# A helical minibinder on guanylate kinase

The starting design was a 67-residue minibinder that laid two helices across a mostly helical patch of guanylate kinase from Calditrichota. All structures and binding outcomes described here were computed, and none was measured.

Target sequence: MKFKSPYIVFSAPSGGGKTTIVKTLNARHPETVISVSATTRPIRPNEKDGVDYYFLDKETFEKYIEQGKFLEYEQVHGNYYGTLKEVVERHTAEGKTVLFDIDVNGALSIKKHYPQAILIFLKPPSEQVLIERLKKRKTETEETIRKRLARLPYEYQQAEKFDYIVINDDLEKTIKEIETIILAEK

Starting binder: DEAREYREGLRALTAWMEYLMDSRRKGLSDFSQAELRSLLRAFVDVFFSPSQAEGVFREFKRRFLGE

Structure prediction before any mutation:
Amino acid sequence: MKFKSPYIVFSAPSGGGKTTIVKTLNARHPETVISVSATTRPIRPNEKDGVDYYFLDKETFEKYIEQGKFLEYEQVHGNYYGTLKEVVERHTAEGKTVLFDIDVNGALSIKKHYPQAILIFLKPPSEQVLIERLKKRKTETEETIRKRLARLPYEYQQAEKFDYIVINDDLEKTIKEIETIILAEK
Amino acid sequence: DEAREYREGLRALTAWMEYLMDSRRKGLSDFSQAELRSLLRAFVDVFFSPSQAEGVFREFKRRFLGE
């Protein structure tokens, strides 16, 4: 099966389920690889370096910024996150299609660097459903819910620049729609 | 602080209402006035304390929904 682009980029609202979509696509398409980001956030007990992230210290990350090694990076709550160009290009040189699981700003940066990238925004079924789910969740703090909702209008506006917007509701239906978008006809 | 959080809440609520009204104006959604009011209520309850909520709800209802 041939992909229309070696760069497939997914964004979704925080907690919007894009990790499941990306992992499912990777499992079904062995010619793909999920892009592993670099971060300065400390590794957690259940995480592995080179699998969940490339865990760098701040000095190394900042040196890489100065050397132009990132396709995109940002700072979130005092920690850097970014995508290393050489990691992505190593994968494509090996004939892999790279799946990115990143935020809207990172996605637009990837598109600027690789104009042939396919950007897909995964949108919840409706704003009313999203709000109802958030109001019923007792496991998240009010601050977390507030921050998620406050950022969504910006993310939706940036998503207008994406190549596709896909409703993420039923997993199998969503996967089939994405496959129609990203796979070349036989 | 409280003043900063209040201003951030106003900014967020404004951004949401502008998005929803723009979406309806462009024909990208078919929200009824009742649905928009319900969404406004829900957002106000997220972004503001109980003591602030009713005043904000009334003001935004007037500003964005003409009510």
């Amino acid at each position: 099966m041939k992909f229309k682009s070696p760069y497939i980029v997914f964004s979704a609202p925080s907690g919007g389920g894009k990790t499941t979509i990306v992992k499912t696509l990777n499992a079904r398409h062995p010619e793909t690889v999920i892009s592993v980001s670099a971060t300065t956030r400390p590794i957690r007990p259940n995480e592995k370096d080179g699998v969940d992230y490339y865990f760098l210290d701040k000095e190394t990350f900042e040196k890489y910024i100065e050397q132009g090694k990132f396709l995109e990076y940002e700072q979130v709550h005092g920690n850097y996150y970014g995508t290393l160009k050489e990691v992505v290009e190593r994968h494509t040189a090996e004939g892999k299609t790279v799946l990115f699981d990143i935020d809207v700003n990172g996605a637009l940066s990837i598109k600027k660097h690789y104009p042939q990238a396919i950007l897909i925004f995964l949108k919840p079924p409706s704003e009313q459903v999203l709000i109802e789910r958030l109001k019923k969740r007792k496991t998240e703090t009010e601050e977390t819910i507030r921050k998620r909702l406050a950022r969504l209008p910006y993310e939706y506006q940036q998503a207008e620049k994406f190549d596709y917007i896909v409703i993420n509701d039923d997993l199998e239906k969503t996967i089939k729609e994405i496959e129609t978008i990203i796979l070349a006809e036989k | 602080d409280e003043a900063r959080e209040y201003r951030e809440g106003l900014r967020a609520l404004t951004a949401w209402m502008e998005y929803l009204m723009d979406s309806r104006r462009k024909g990208l959604s078919d929200f009824s006035q009742a649905e928009l009011r319900s969404l406004l209520r829900a957002f106000v309850d997220v972004f503001f304390s109980p003591s602030q909520a009713e005043g904000v709800f009334r003001e935004f209802k007037r500003r964005f929904l003409g009510e």

On the binder's first helix, Trp16 nestled among the target's Glu127, Leu149, Leu152, Pro153 and Tyr156, flanked by binder residues Ala12, Ala15 and Tyr19. On the second helix, Leu39 lay against the target's Glu127 and Gln128, while Ala42, Phe43, Val46 and Phe47 covered a surface formed by the target's Ile131, Arg146, Leu149 and Ala150. Throughout, residues numbered above 100 belong to the target and the rest to the binder. Each mutant was built on, and compared with, the best design so far, called the working design.

## Around the rim of the interface

The first mutant was Ala12Leu + Phe31Trp + Leu39Phe. Ala12 had rested on the target's Ala150, the loop residue Phe31 had grazed Glu127, and Leu39 had covered Glu127 and Gln128. The mutant was predicted to fall far short of the working design. It had no reliable placement on the target. All three side chains grew, so crowding is plausible, though no single substitution can be blamed.

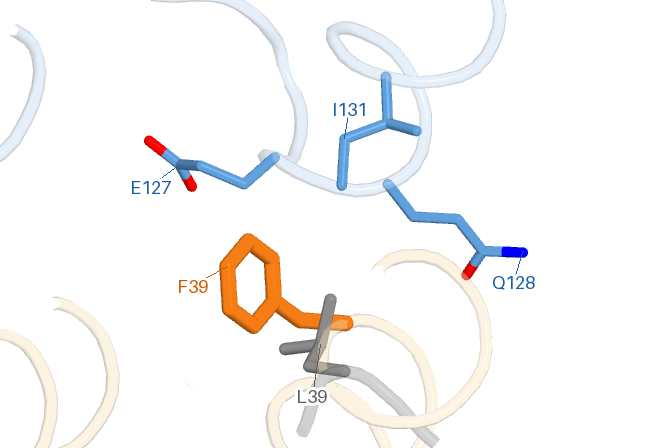
Leu39Phe beside target Glu127, Gln128 and Ile131, with the old side chain in gray, the new one in orange and target residues in blue. The close-ups each come from a single predicted structure, whose polar contacts are dashed; the discussion ignores those that don't recur across predictions.

Ala12Phe changed only the small residue facing the target's Ala150. Predicted affinity showed a steep decline from the working design. No convincing complex emerged, suggesting that a gap suited to a methyl group could not take a ring. The earlier leucine may have met the same problem.

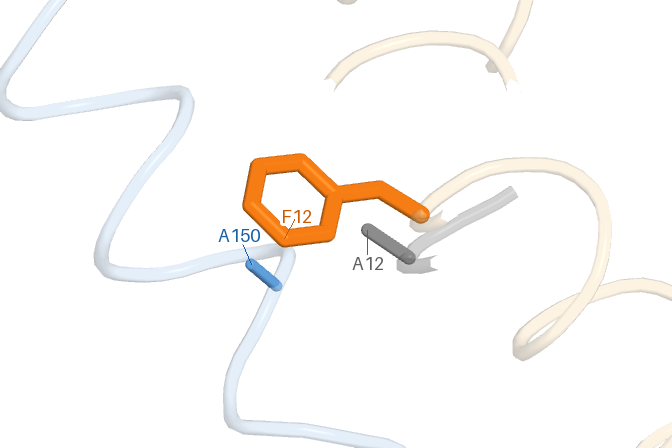
Ala12Phe next to target Ala150.

Tyr19Gln + Phe31Asp + Ala42Glu came next. Tyr19 had hydrogen-bonded to the target's Lys123 and leaned on Tyr156, Phe31 had brushed Glu127, and Ala42 had sat against Ile131. With these substitutions, modelled binding worsened greatly. The bound arrangement was uncertain, but losing the tyrosine ring or placing an acid near Glu127 could each have contributed.

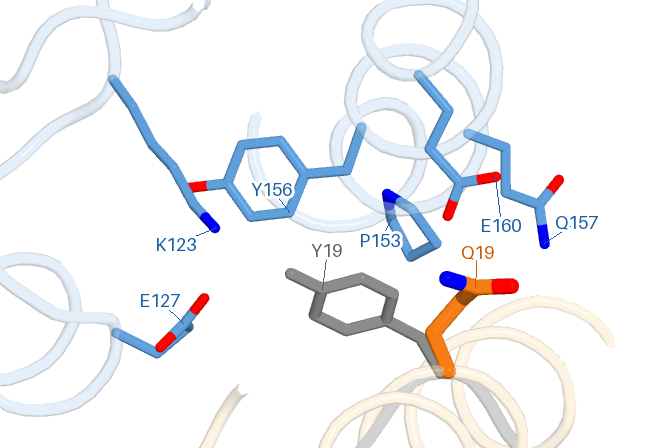
Tyr19Gln, overlaid on the earlier design's pose, among target residues including Lys123 and Tyr156.

## The hydrophobic centre and the neighbouring loop

Ala42Ile + Phe43Tyr + Val46Arg altered the second helix, where Ala42 and Phe43 had shared the target's Ile131, Phe43 had also reached Leu149, and Val46 had met Arg146 and Leu149. This binder underperformed the working design by a wide margin in the prediction. It could not be placed with confidence. An arginine facing Arg146 may have been repelled, and a hydroxyl may have been costly to bury among hydrocarbons.

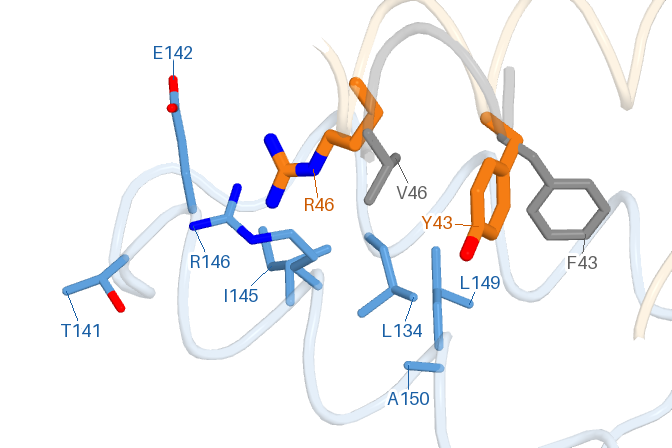
Val46Arg and Phe43Tyr, overlaid on the earlier design's pose, near target residues including Ile145, Arg146 and Leu149.

Trp16Met replaced the central tryptophan, which had touched the target's Glu127, Leu149, Leu152, Pro153 and Tyr156 and hydrogen-bonded to the Leu149 backbone. Computed affinity dropped sharply, and no dependable binding geometry remained. Methionine is hydrophobic but has neither a flat ring nor a side-chain hydrogen-bond donor, so greasiness alone was probably not enough.

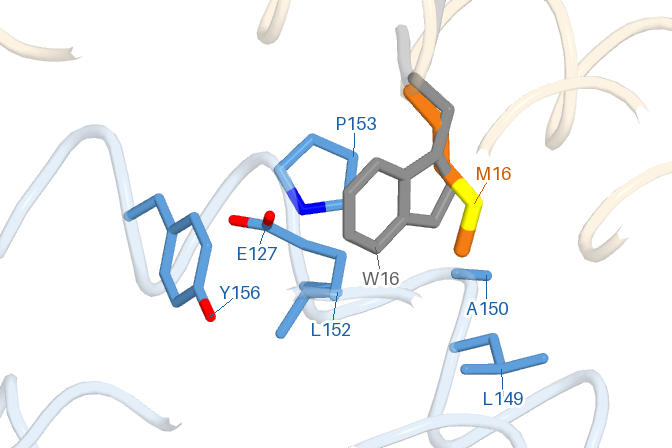
Trp16Met among target residues including Leu149, Leu152, Pro153 and Tyr156.

Phe31Lys changed the loop residue that had only skimmed the target's Glu127. Here predicted binding improved greatly, and the mutant replaced the start as the working design. Lys31 formed a salt bridge with Glu127, although Trp16 lost its packing against Leu149. A positive charge on a flexible arm likely suited the carboxylate much better than a phenyl ring had.

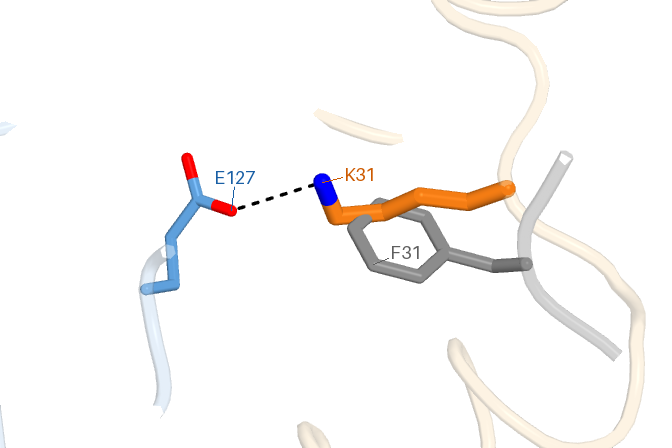
Phe31Lys beside target Glu127.

## Across the two helices

In Ala15Lys + Glu35Ile + Leu39Asn, the old alanine had rested on the target's Pro153, the glutamate had just reached Gln128, and the leucine had lain over Glu127 and Gln128. The mutant was predicted to perform far below the working design. Its position on the target was unresolved. Lysine may have been too long for the space over Pro153, or asparagine too polar to stand in for leucine.

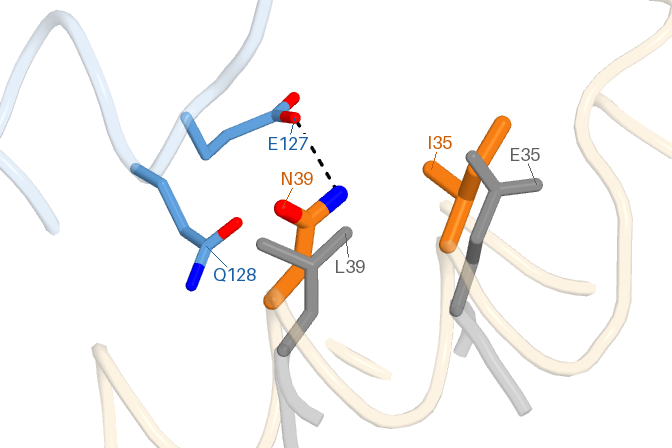
Leu39Asn and Glu35Ile with target Glu127 and Gln128.

Trp16His put a smaller ring where tryptophan had contacted the target's Glu127, Leu152, Pro153 and Tyr156 and bonded to the Leu149 backbone. Predicted affinity declined. Histidine kept the hydrogen bond and the contacts with Leu152 and Pro153 but missed Glu127 and Tyr156, while Phe43 picked up Glu127. A ring with a donor seemingly did part of tryptophan's job, which would fit a milder setback than methionine's.

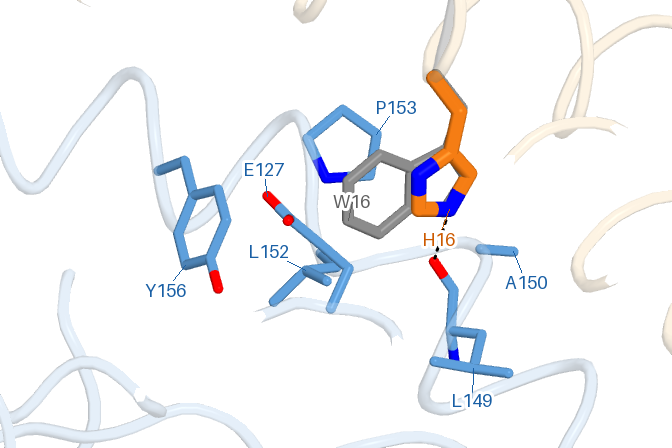
Trp16His with target residues including Leu149, Leu152, Pro153 and Tyr156.

Trp16Arg + Tyr19Phe + Val46Asp changed that same tryptophan, the tyrosine lying on the target's Tyr156, and the valine against Arg146 and Leu149. Together they made modelled binding much worse, leaving no trustworthy complex to inspect. Given the single substitutions at position 16, losing tryptophan could have been enough, so little can be concluded about the other two.

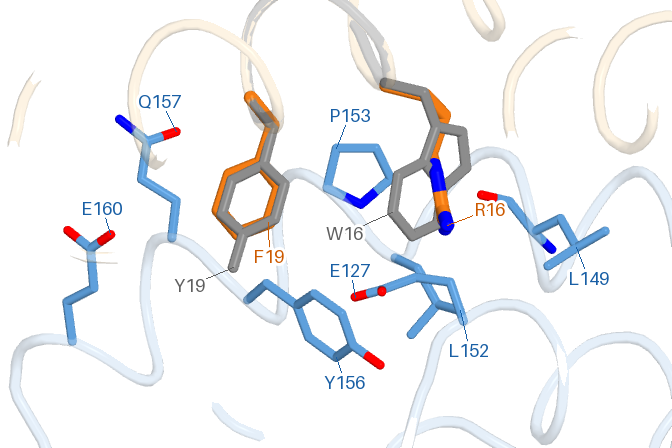
Trp16Arg and Tyr19Phe, overlaid on the earlier design's pose, near target residues including Glu127, Pro153 and Tyr156.

## The surface around target Ile131 and Leu149

Ala42Ile + Phe43Val + Phe47Tyr revisited the second helix. In the working design, Ala42 had lightly touched the target's Ile131, Phe43 had pressed against it, and Phe47 had covered Arg146, Leu149 and Ala150. The resulting binder trailed far behind in predicted binding. No clear docking arrangement was found. Valine may have left a hollow over Ile131, and the tyrosine hydroxyl may have lacked a partner.

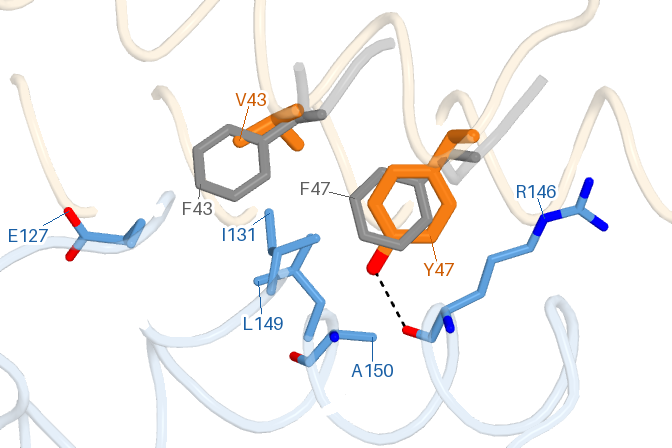
Phe47Tyr and Phe43Val near target residues including Ile131, Arg146 and Leu149.

Lys26Arg + Ala42Gln + Val44Thr replaced a first-helix lysine salt-bridged to the target's Glu160, the alanine at the fringe of Ile131, and a valine with no consistent target contact. Computed affinity improved, and this mutant became the working design. Arg26 kept the salt bridge, Gln42 settled against Ile131, and Thr44 still had no lasting contact. Trp16 and Phe43 both regained their packing on Leu149. Glutamine's longer reach is a plausible explanation, but the three substitutions were not tested separately.

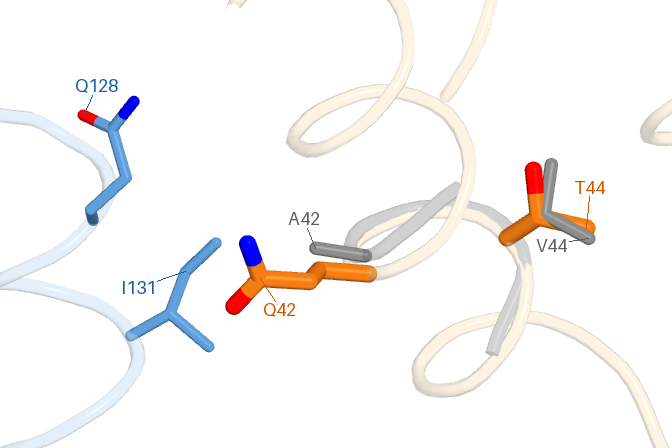
Ala42Gln and Val44Thr with target Gln128 and Ile131.

Gln42Ser + Phe43Met + Val46Ala changed the glutamine on the target's Ile131, the phenylalanine spanning Ile131 and Leu149, and the valine on Arg146 and Leu149. Predicted binding worsened substantially. Ser42 hydrogen-bonded to Gln128, but Met43 and Ala46 made only glancing contacts. Trp16 also lost its packing on Leu130 and Leu149, and Tyr19 its bond to Lys123. The new polar contact apparently could not offset the looser fit.

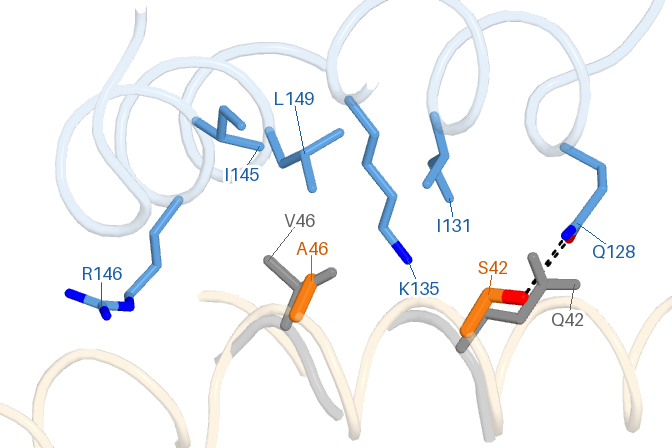
Val46Ala and Gln42Ser near target residues including Gln128, Ile131, Arg146 and Leu149.

Phe47Trp enlarged the ring lying on the target's Arg146, Leu149 and Ala150. The binder bearing it was predicted to underperform the working design. Trp47 kept the same partners, and the Val46 backbone gained a hydrogen bond to Arg146, but Trp16 and Phe43 no longer packed against Leu149. The extra bulk may have eased those neighbours off the surface.

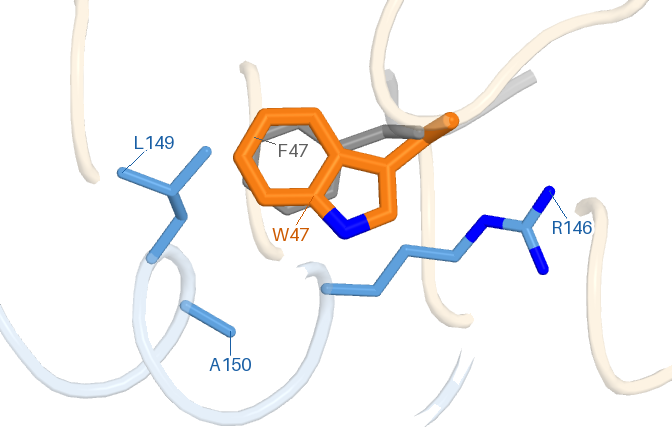
Phe47Trp with target Arg146, Leu149 and Ala150.

## The leucines beside target Glu127

Leu39Gly removed the side chain covering the target's Glu127 and Gln128. Expected affinity fell far below that of the working design. Gly39 made no persistent contact. Gln42 gained hydrogen bonds to Gln128 and Tyr19 reached Gln157, but Trp16 lost its packing on Leu130 and Leu149 along with its bond to the Leu149 backbone. Leucine probably helped seat the whole binder, and glycine may also have loosened the helix.

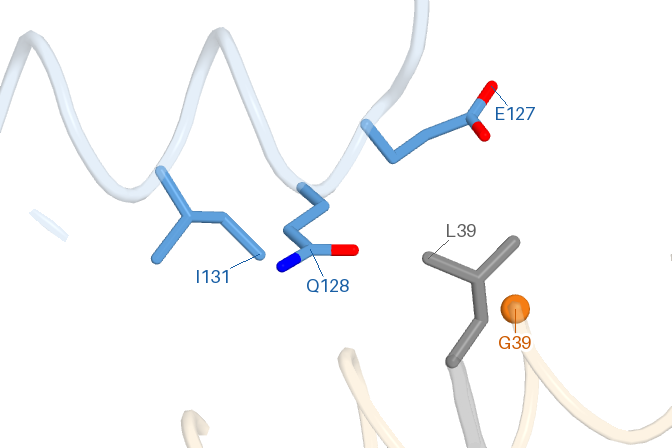
Leu39Gly with target Glu127, Gln128 and Ile131.

Leu20Asp changed a first-helix residue that had rested against the target's Glu127. Modelled binding became much weaker. Asp20 brought its negative charge close to that of Glu127, and Trp16 lost contact with Leu130. Repulsion, together with the loss of leucine's packing, is the likely cause.

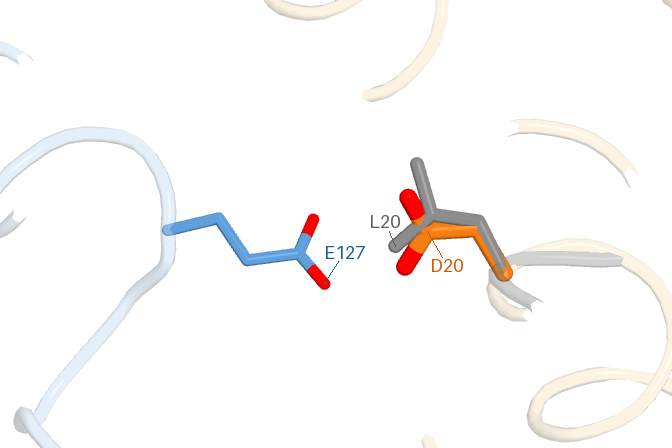
Leu20Asp beside target Glu127.

## What this target wants

The best design overall carried Lys26Arg + Phe31Lys + Ala42Gln + Val44Thr. It had a confidently modelled interface and was predicted to bind far better than the start.

Final binder: DEAREYREGLRALTAWMEYLMDSRRRGLSDKSQAELRSLLRQFTDVFFSPSQAEGVFREFKRRFLGE

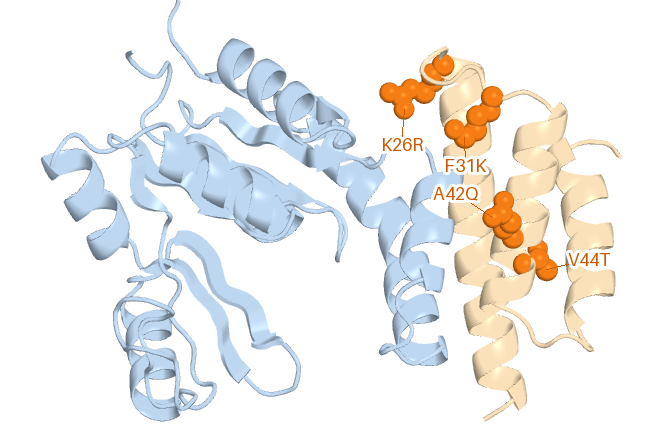
The final complex, with the target in pale blue, the binder in pale orange and the side chains that differ from the start as orange spheres.

The predictions favored a snug hydrophobic centre built on binder Trp16, whose broad ring reached from the target's Glu127 to Tyr156 while bonding to the Leu149 backbone. Around it they favored Leu39 over Glu127 and Gln128, a small residue at position 12, and phenylalanine over tryptophan at 47. Ala15, Tyr19, Gln42, Phe43 and Val46 completed the packing, although those positions were changed only in combination.

At the rim, the predictions favored positive side chains facing the target's acids: most clearly Lys31 at Glu127, with Arg26 maintaining the bridge to Glu160. They argued against an acid in place of Leu20 beside Glu127, extra bulk against Ala150, and trimming the side chains that filled the centre. New hydrogen bonds did not rescue predicted binding in mutants that gave up that close packing.